# Shaping a minibinder against MutT

The target is the 8-oxo-dGTP pyrophosphatase MutT (NUDIX family) from Pseudonocardiaceae.

Target sequence: MVDGLDGLRWQVHEKRRVYESDWVNVDLVKVEPPKTEPFEHHVIKLHHVAVALLINENEEVLTLWRYRFAVDQWGYELIGGLVEEGEDPAETAAREAVEETGWRPVGEPEHLGTFQPLPGIVDAPVNAYIWRHADKVGEPTDGEEAARIEWIPVDRILELVMRGEVLGSGAIVPVLFYLASRGAGSR

Starting binder sequence: GKPFSFSDFKNPNSLQLVIAAIAAINVAKNAGDKDGDEAEERIENILEIMQKVASEVSDPEAKQELEDAIEFLYDFFVDFLRRRRR

Folding the sequences together gives this model.
Amino acid sequence: MVDGLDGLRWQVHEKRRVYESDWVNVDLVKVEPPKTEPFEHHVIKLHHVAVALLINENEEVLTLWRYRFAVDQWGYELIGGLVEEGEDPAETAAREAVEETGWRPVGEPEHLGTFQPLPGIVDAPVNAYIWRHADKVGEPTDGEEAARIEWIPVDRILELVMRGEVLGSGAIVPVLFYLASRGAGSR
Amino acid sequence: GKPFSFSDFKNPNSLQLVIAAIAAINVAKNAGDKDGDEAEERIENILEIMQKVASEVSDPEAKQELEDAIEFLYDFFVDFLRRRRR
Repeated sequence: MVDGLDGLRWQVHEKRRVYESDWVNVDLVKVEPPKTEPFEHHVIKLHHVAVALLINENEEVLTLWRYRFAVDQWGYELIGGLVEEGEDPAETAAREAVEETGWRPVGEPEHLGTFQPLPGIVDAPVNAYIWRHADKVGEPTDGEEAARIEWIPVDRILELVMRGEVLGSGAIVPVLFYLASRGAGSR
Repeated sequence: GKPFSFSDFKNPNSLQLVIAAIAAINVAKNAGDKDGDEAEERIENILEIMQKVASEVSDPEAKQELEDAIEFLYDFFVDFLRRRRR
């Protein structure tokens, strides 16, 4: 972070909640960029999300092939879900793994990082975690419909992205960072 | 060169991958506050992975879009890397 950039920070004057629910909140925010007149901008606030990247000994990642009505598309996703009040995001990721796939992560995860999928208008942090060991402990228990639960070679995920078969940054960012980190520090 | 713009992308898969790469680079930068050498290596690895993906893309337009974005990201992060070495 460069100290001289504070003057380029936008001023936030007032905000007004214009829609409120347990899942989605929308604020109308009066903002003033450094060299522009103030204007109002929507900000959508969602719950934090936790994502699990489960990697096995064959360098395969556990994925879900599912339909998303909001965009009318099928695609591969990683395990993930909303962080519940008072829950550590790593616990969320592990809980969602069992619920969505029947696989239970083993041991302590590595925290890959936190990113924002759409920071220009949506405040929805995503925390990504890796586990390298997981046990199959049952069948998926949630009512959401993944048509397939598959182990896919992690090296093939970006090819699938270019074919339009991967939904959203929640899968792409953790996989790309994992691939980039796999060789780091091995020198 | 011309200013880089996301509105110039015609292939949505190329755009999605480039946006994800930018996010992954930012994750690497934040993790690197603890180990600067690893952050630089991860950023370089991200760009190399993107180049490998681009080399395997058969659609010439998507390939060119990725190559242009990779060049922009590399030039952009050259200044970041130089500042960290000081």

All structures and binding effects here are computed predictions, not measurements.

## Trial 1: N13Y and E41Y

Q: Do N13Y and E41Y enhance predicted binding?

A: No, they diminish it. In the binder's first helix, Y13 still touches target M162 but loses asparagine's hydrogen bond to its backbone. In the second helix, Y41 lies against target G183 and A184, giving up a salt bridge with R187 and a hydrogen bond to the G185 backbone. Aromatic packing probably fails to repay these polar losses.

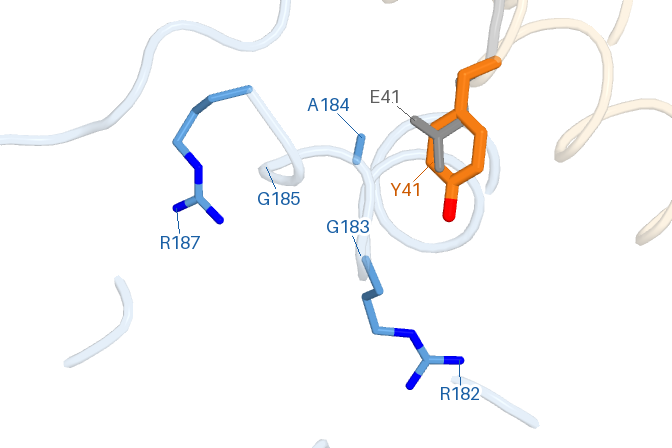
E41Y, with the old side chain gray, the new one orange, and target residues including G183, A184, G185 and R187 blue. Here and below, any dashes link polar atoms that lie close in one sampled model; the text follows the consensus of the predictions, so the two can differ.

## Trial 2: A24L and E41A

Q: With A24L and E41A, is the binder expected to hold on more firmly?

A: No, far less firmly, and the variant has no reliable placement. Binder A24 ordinarily rests against target L176, where leucine may crowd the fit. Alanine at binder position 41 cannot form glutamate's salt bridge.

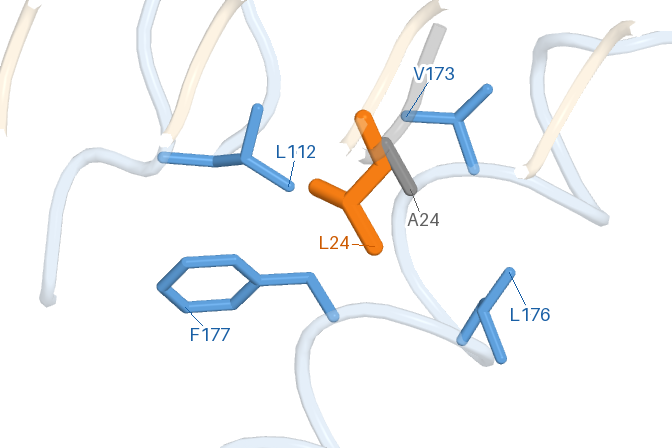
A24L beside target L112, V173, L176 and F177.

## Trial 3: V27I and A31H

Q: How do V27I and A31H affect the computed favourability of binding?

A: It goes up, and this becomes the running best. In the first helix, the larger I27 keeps target F177 and also reaches F115. Binder loop residue A31 has no lasting contact, whereas H31 hydrogen-bonds to target E110 and the L112 backbone while touching L112 and F177. Either substitution could help by covering more of this hydrophobic patch.

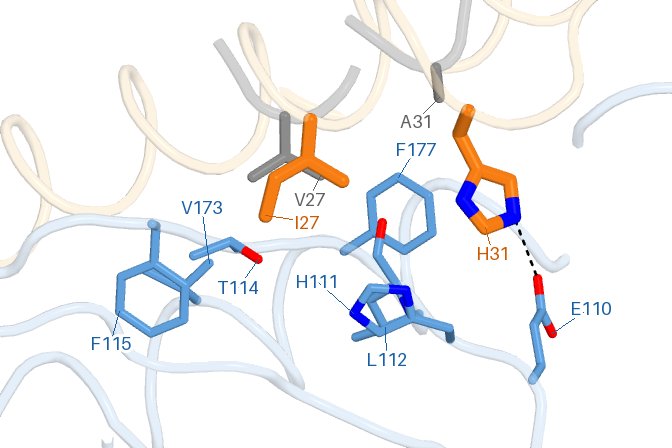
V27I and A31H with target E110, L112, F115 and F177.

## Trial 4: S14K and N45Q

Q: Is the S14K, N45Q variant predicted to bind better than the running best, worse, or the same?

A: Far worse, with no dependable bound structure. Binder S14 only grazes target M162, while N45, in the binder's second helix, hydrogen-bonds to the backbone of target A180. Glutamine may overshoot that bond, or lysine's charge may suit its surroundings poorly.

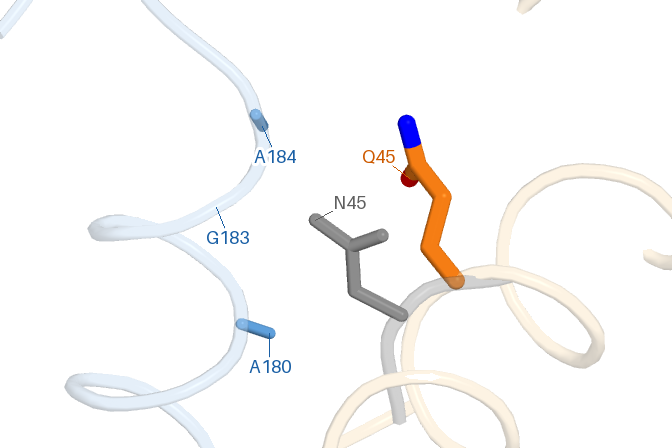
N45Q near target A180, G183 and A184.

## Trial 5: E38Q and R42F

Q: What do E38Q and R42F do to predicted affinity?

A: They lower it. Binder loop position 38 loses a marginal contact with target A184. In the second helix, F42 meets target F177, A180 and S181 but cannot reproduce arginine's hydrogen bond to S181. Binder E41 also loses its bond to target G185, so missing hydrogen bonds plausibly explain the decline.

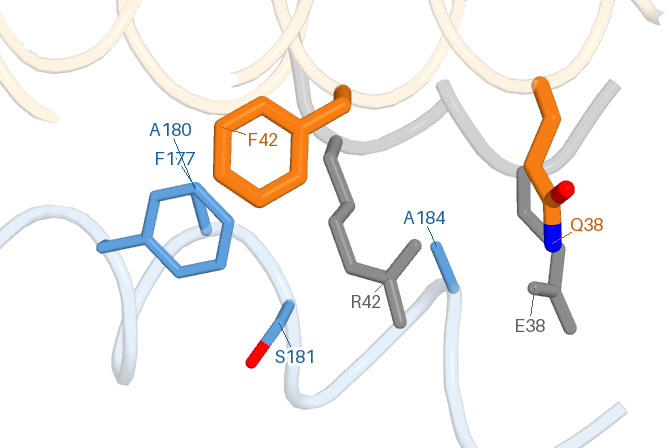
R42F and E38Q with target F177, A180, S181 and A184.

## Trial 6: N13Q and A23Q

Q: Is modelled binding enhanced by N13Q and A23Q?

A: No, it is diminished. In the first helix, Q23 keeps target V173, adds F115 and hydrogen-bonds to the Q116 backbone. Binder Q13 gains neighbours too, but loses the bond to target M162's backbone. As in trial 1, asparagine's short amide seems hard to replace.

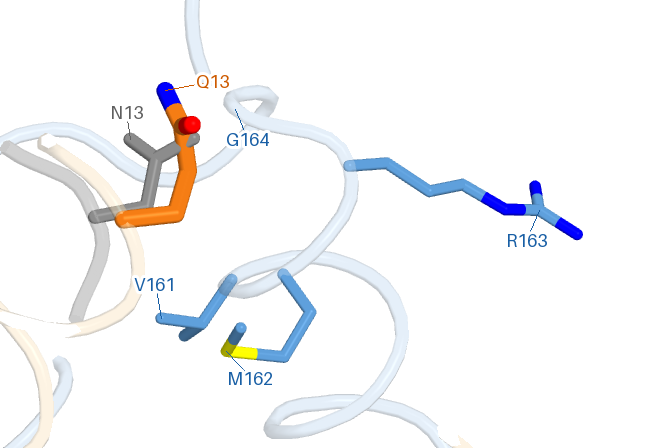
N13Q beside target V161, M162 and G164.

## Trial 7: S14M, A21S, I49L and A62V

Q: Would S14M, A21S, I49L and A62V give a firmer predicted hold?

A: No, a far weaker one, with the binder's position uncertain. Of the original residues, only I49 in the second helix engages substantially, against target L176, L179 and A180. Leucine's different branching may fit poorly there, though the other substitutions could contribute.

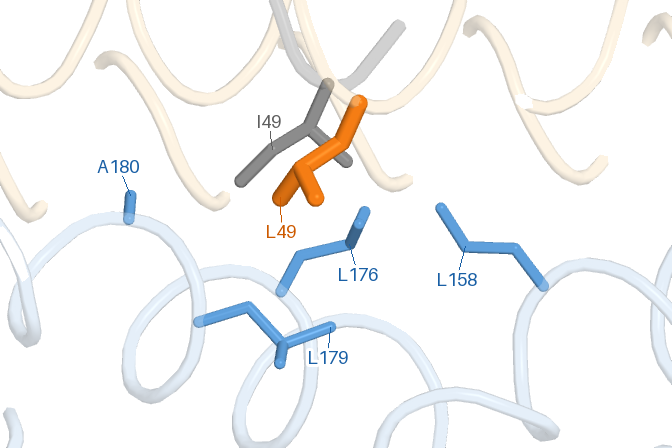
I49L among target L158, L176, L179 and A180.

## Trial 8: I27V, R42H, I49D and A62G

Q: How does the computed favourability of binding respond to I27V, R42H, I49D and A62G?

A: It drops sharply, and no trustworthy complex emerges. Binder D49 would bring a charge against target L176 and L179, which is probably costly. Binder positions 27 and 42, both bordering target F177, also become shorter.

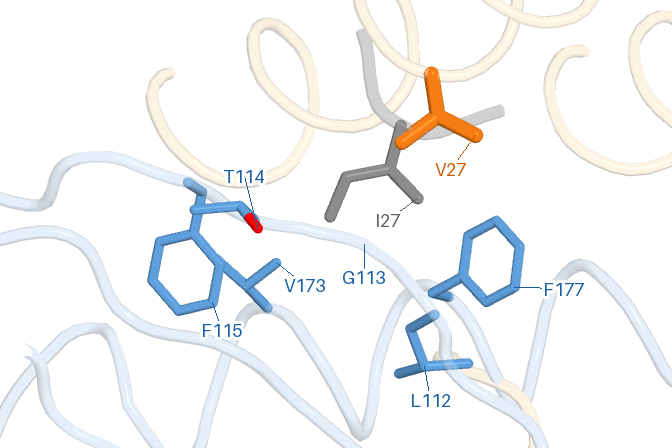
I27V, overlaid on the earlier design's pose, near target F115 and F177.

## Trial 9: A20S, K29M, L47I and F77Y

Q: With A20S, K29M, L47I and F77Y, is predicted binding better, worse, or the same?

A: Better, and all four enter the running best. In the first helix, S20 sits against target I172 just as alanine does. The other three positions, one in each binder helix, make no persistent target contact before or after. The contacts do not explain this gain.

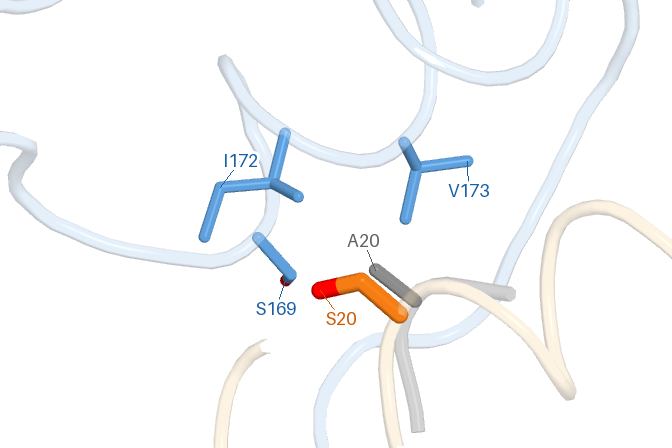
A20S beside target S169, I172 and V173.

## Trial 10: Q16I, S20M, E41L and R42M

Q: What happens to expected affinity with Q16I, S20M, E41L and R42M?

A: It falls steeply, leaving the bound arrangement unclear. In the running best, binder Q16 hydrogen-bonds to the target backbone at V166 and G168, while binder E41 and R42 bond to target G185 and S181. Hydrophobic side chains cannot supply those bonds, and binder M20 may crowd target I172.

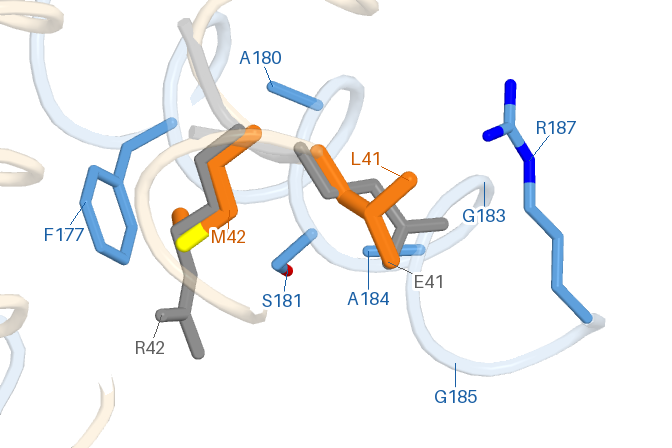
R42M and E41L near target F177, S181, A184 and G185.

## Trial 11: A24L and I27V

Q: Do A24L and I27V enhance computed binding?

A: No, they greatly diminish it. Binder L24 extends beyond target L176 to L112, V173 and F177. However, binder positions 27 and 31 both lose target F177, and binder A23 loses target V173. Leucine may wedge its neighbours away, although shortening position 27 could also matter.

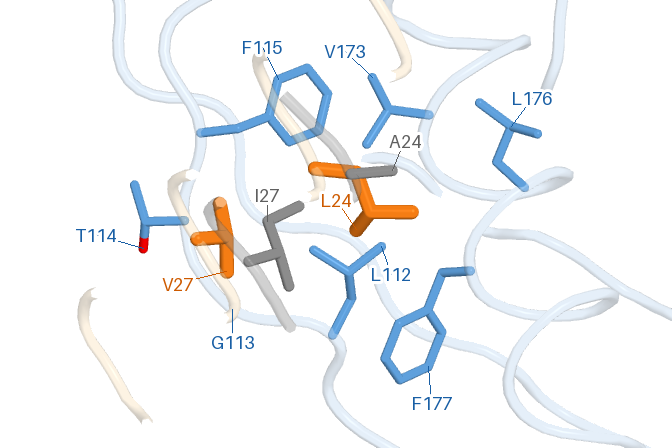
I27V and A24L with target L112, F115, V173, L176 and F177.

## Trial 12: L17K, A23S, E38T and I49V

Q: Carrying L17K, A23S, E38T and I49V, is the binder predicted to grip more firmly?

A: No, far less firmly, and it cannot be placed with confidence. L17, in the binder's first helix, nestles against target V161 and M162, a nonpolar site likely to disfavour lysine. Binder S23 adds polarity near target V173, and binder V49 offers less bulk to target L176 and L179.

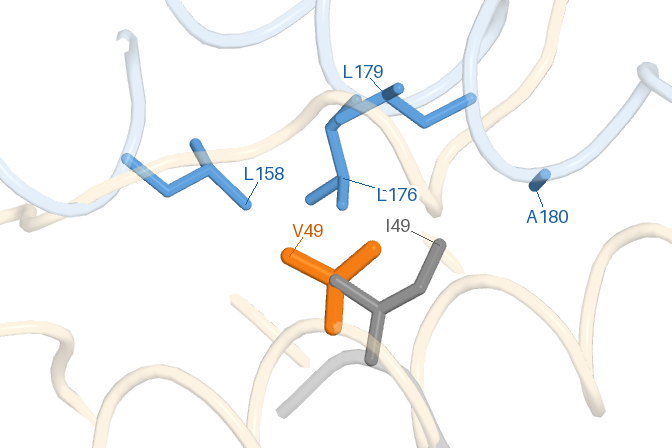
I49V, overlaid on the earlier design's pose, near target L176, L179 and A180.

## Trial 13: A24F, A28V, E41K and R42Y

Q: How do A24F, A28V, E41K and R42Y affect the modelled favourability of binding?

A: It goes far down. Binder F24 trades target L176 for F177 and A180, while binder V28 and K41 make no stable contact. Binder Y42 touches target S181 without arginine's hydrogen bond. Binder A23 and I27 also lose packing, again suggesting that bulk at position 24 displaces its neighbours.

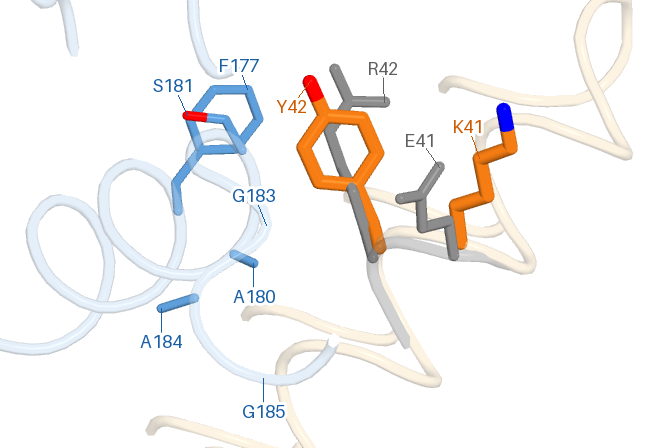
R42Y and E41K with target F177, S181, A184 and G185.

## Trial 14: L17V and R42E

Q: Is the L17V, R42E variant a better, worse or equal binder in the predictions?

A: Far worse than the running best. The binder's shorter V17 keeps target V161 but loses M162, and binder E42 keeps target F177 but loses S181. Binder Q16 and H31 also lose bonds to the target backbone at V166 and H111, suggesting wider loosening.

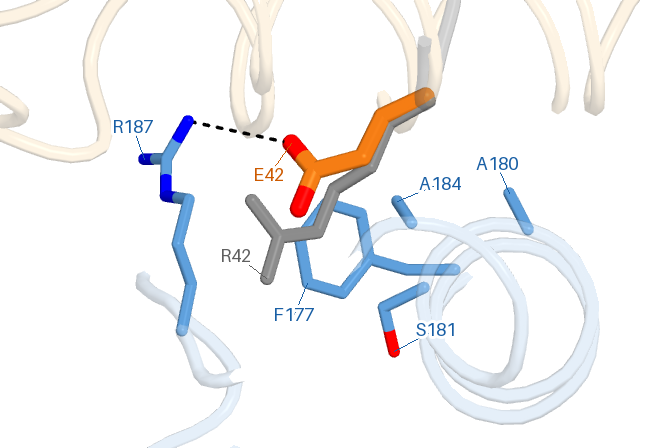
R42E near target F177, S181 and R187.

## Trial 15: I27M and E38L

Q: What do I27M and E38L do to predicted affinity?

A: They raise it, and both are kept. Binder M27 retains target F115 and F177 and adds L112, G113 and T114, whereas binder L38 only brushes target A184 and G185. Flexible methionine lying along the target strand is the likelier contributor, though it is not tested alone. The gain comes despite binder H31 losing its bond to target H111.

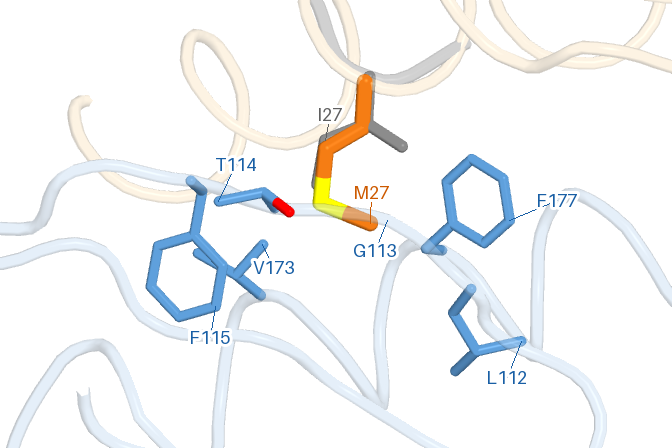
I27M beside target L112, G113, T114, F115 and F177.

## The final design

The trial 15 variant is the overall best and is predicted to bind far better than the start. It carries A20S, V27M, K29M, A31H, E38L, L47I and F77Y.

Final binder sequence: GKPFSFSDFKNPNSLQLVISAIAAINMAMNHGDKDGDLAEERIENIIEIMQKVASEVSDPEAKQELEDAIEFLYDFYVDFLRRRRR

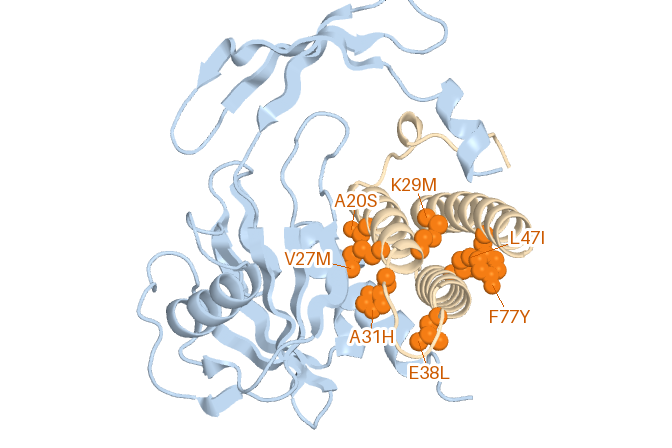
The final complex, with the target pale blue, the binder pale orange and side chains that differ from the start as orange spheres.

## What this target wants

The predictions favour a hydrophobic centre: binder L17 against target M162, binder I46 and I49 against target L176 and A180, and binder M27 and H31 bridging target L112 and F177. Small side chains appear to suit binder positions 20, 23 and 24, which face target I172, V173 and L176.

Around that centre, they favour hydrogen bonds from binder N13, Q16, H31, E41 and N45 to the target backbone, and from binder R42 to target S181.

Because substitutions come in groups, each preference is an inference. On that basis, the predictions argue against bulk at binder position 24, charge or shorter side chains at 17 and 49, and trading the surrounding hydrogen bonds for extra packing.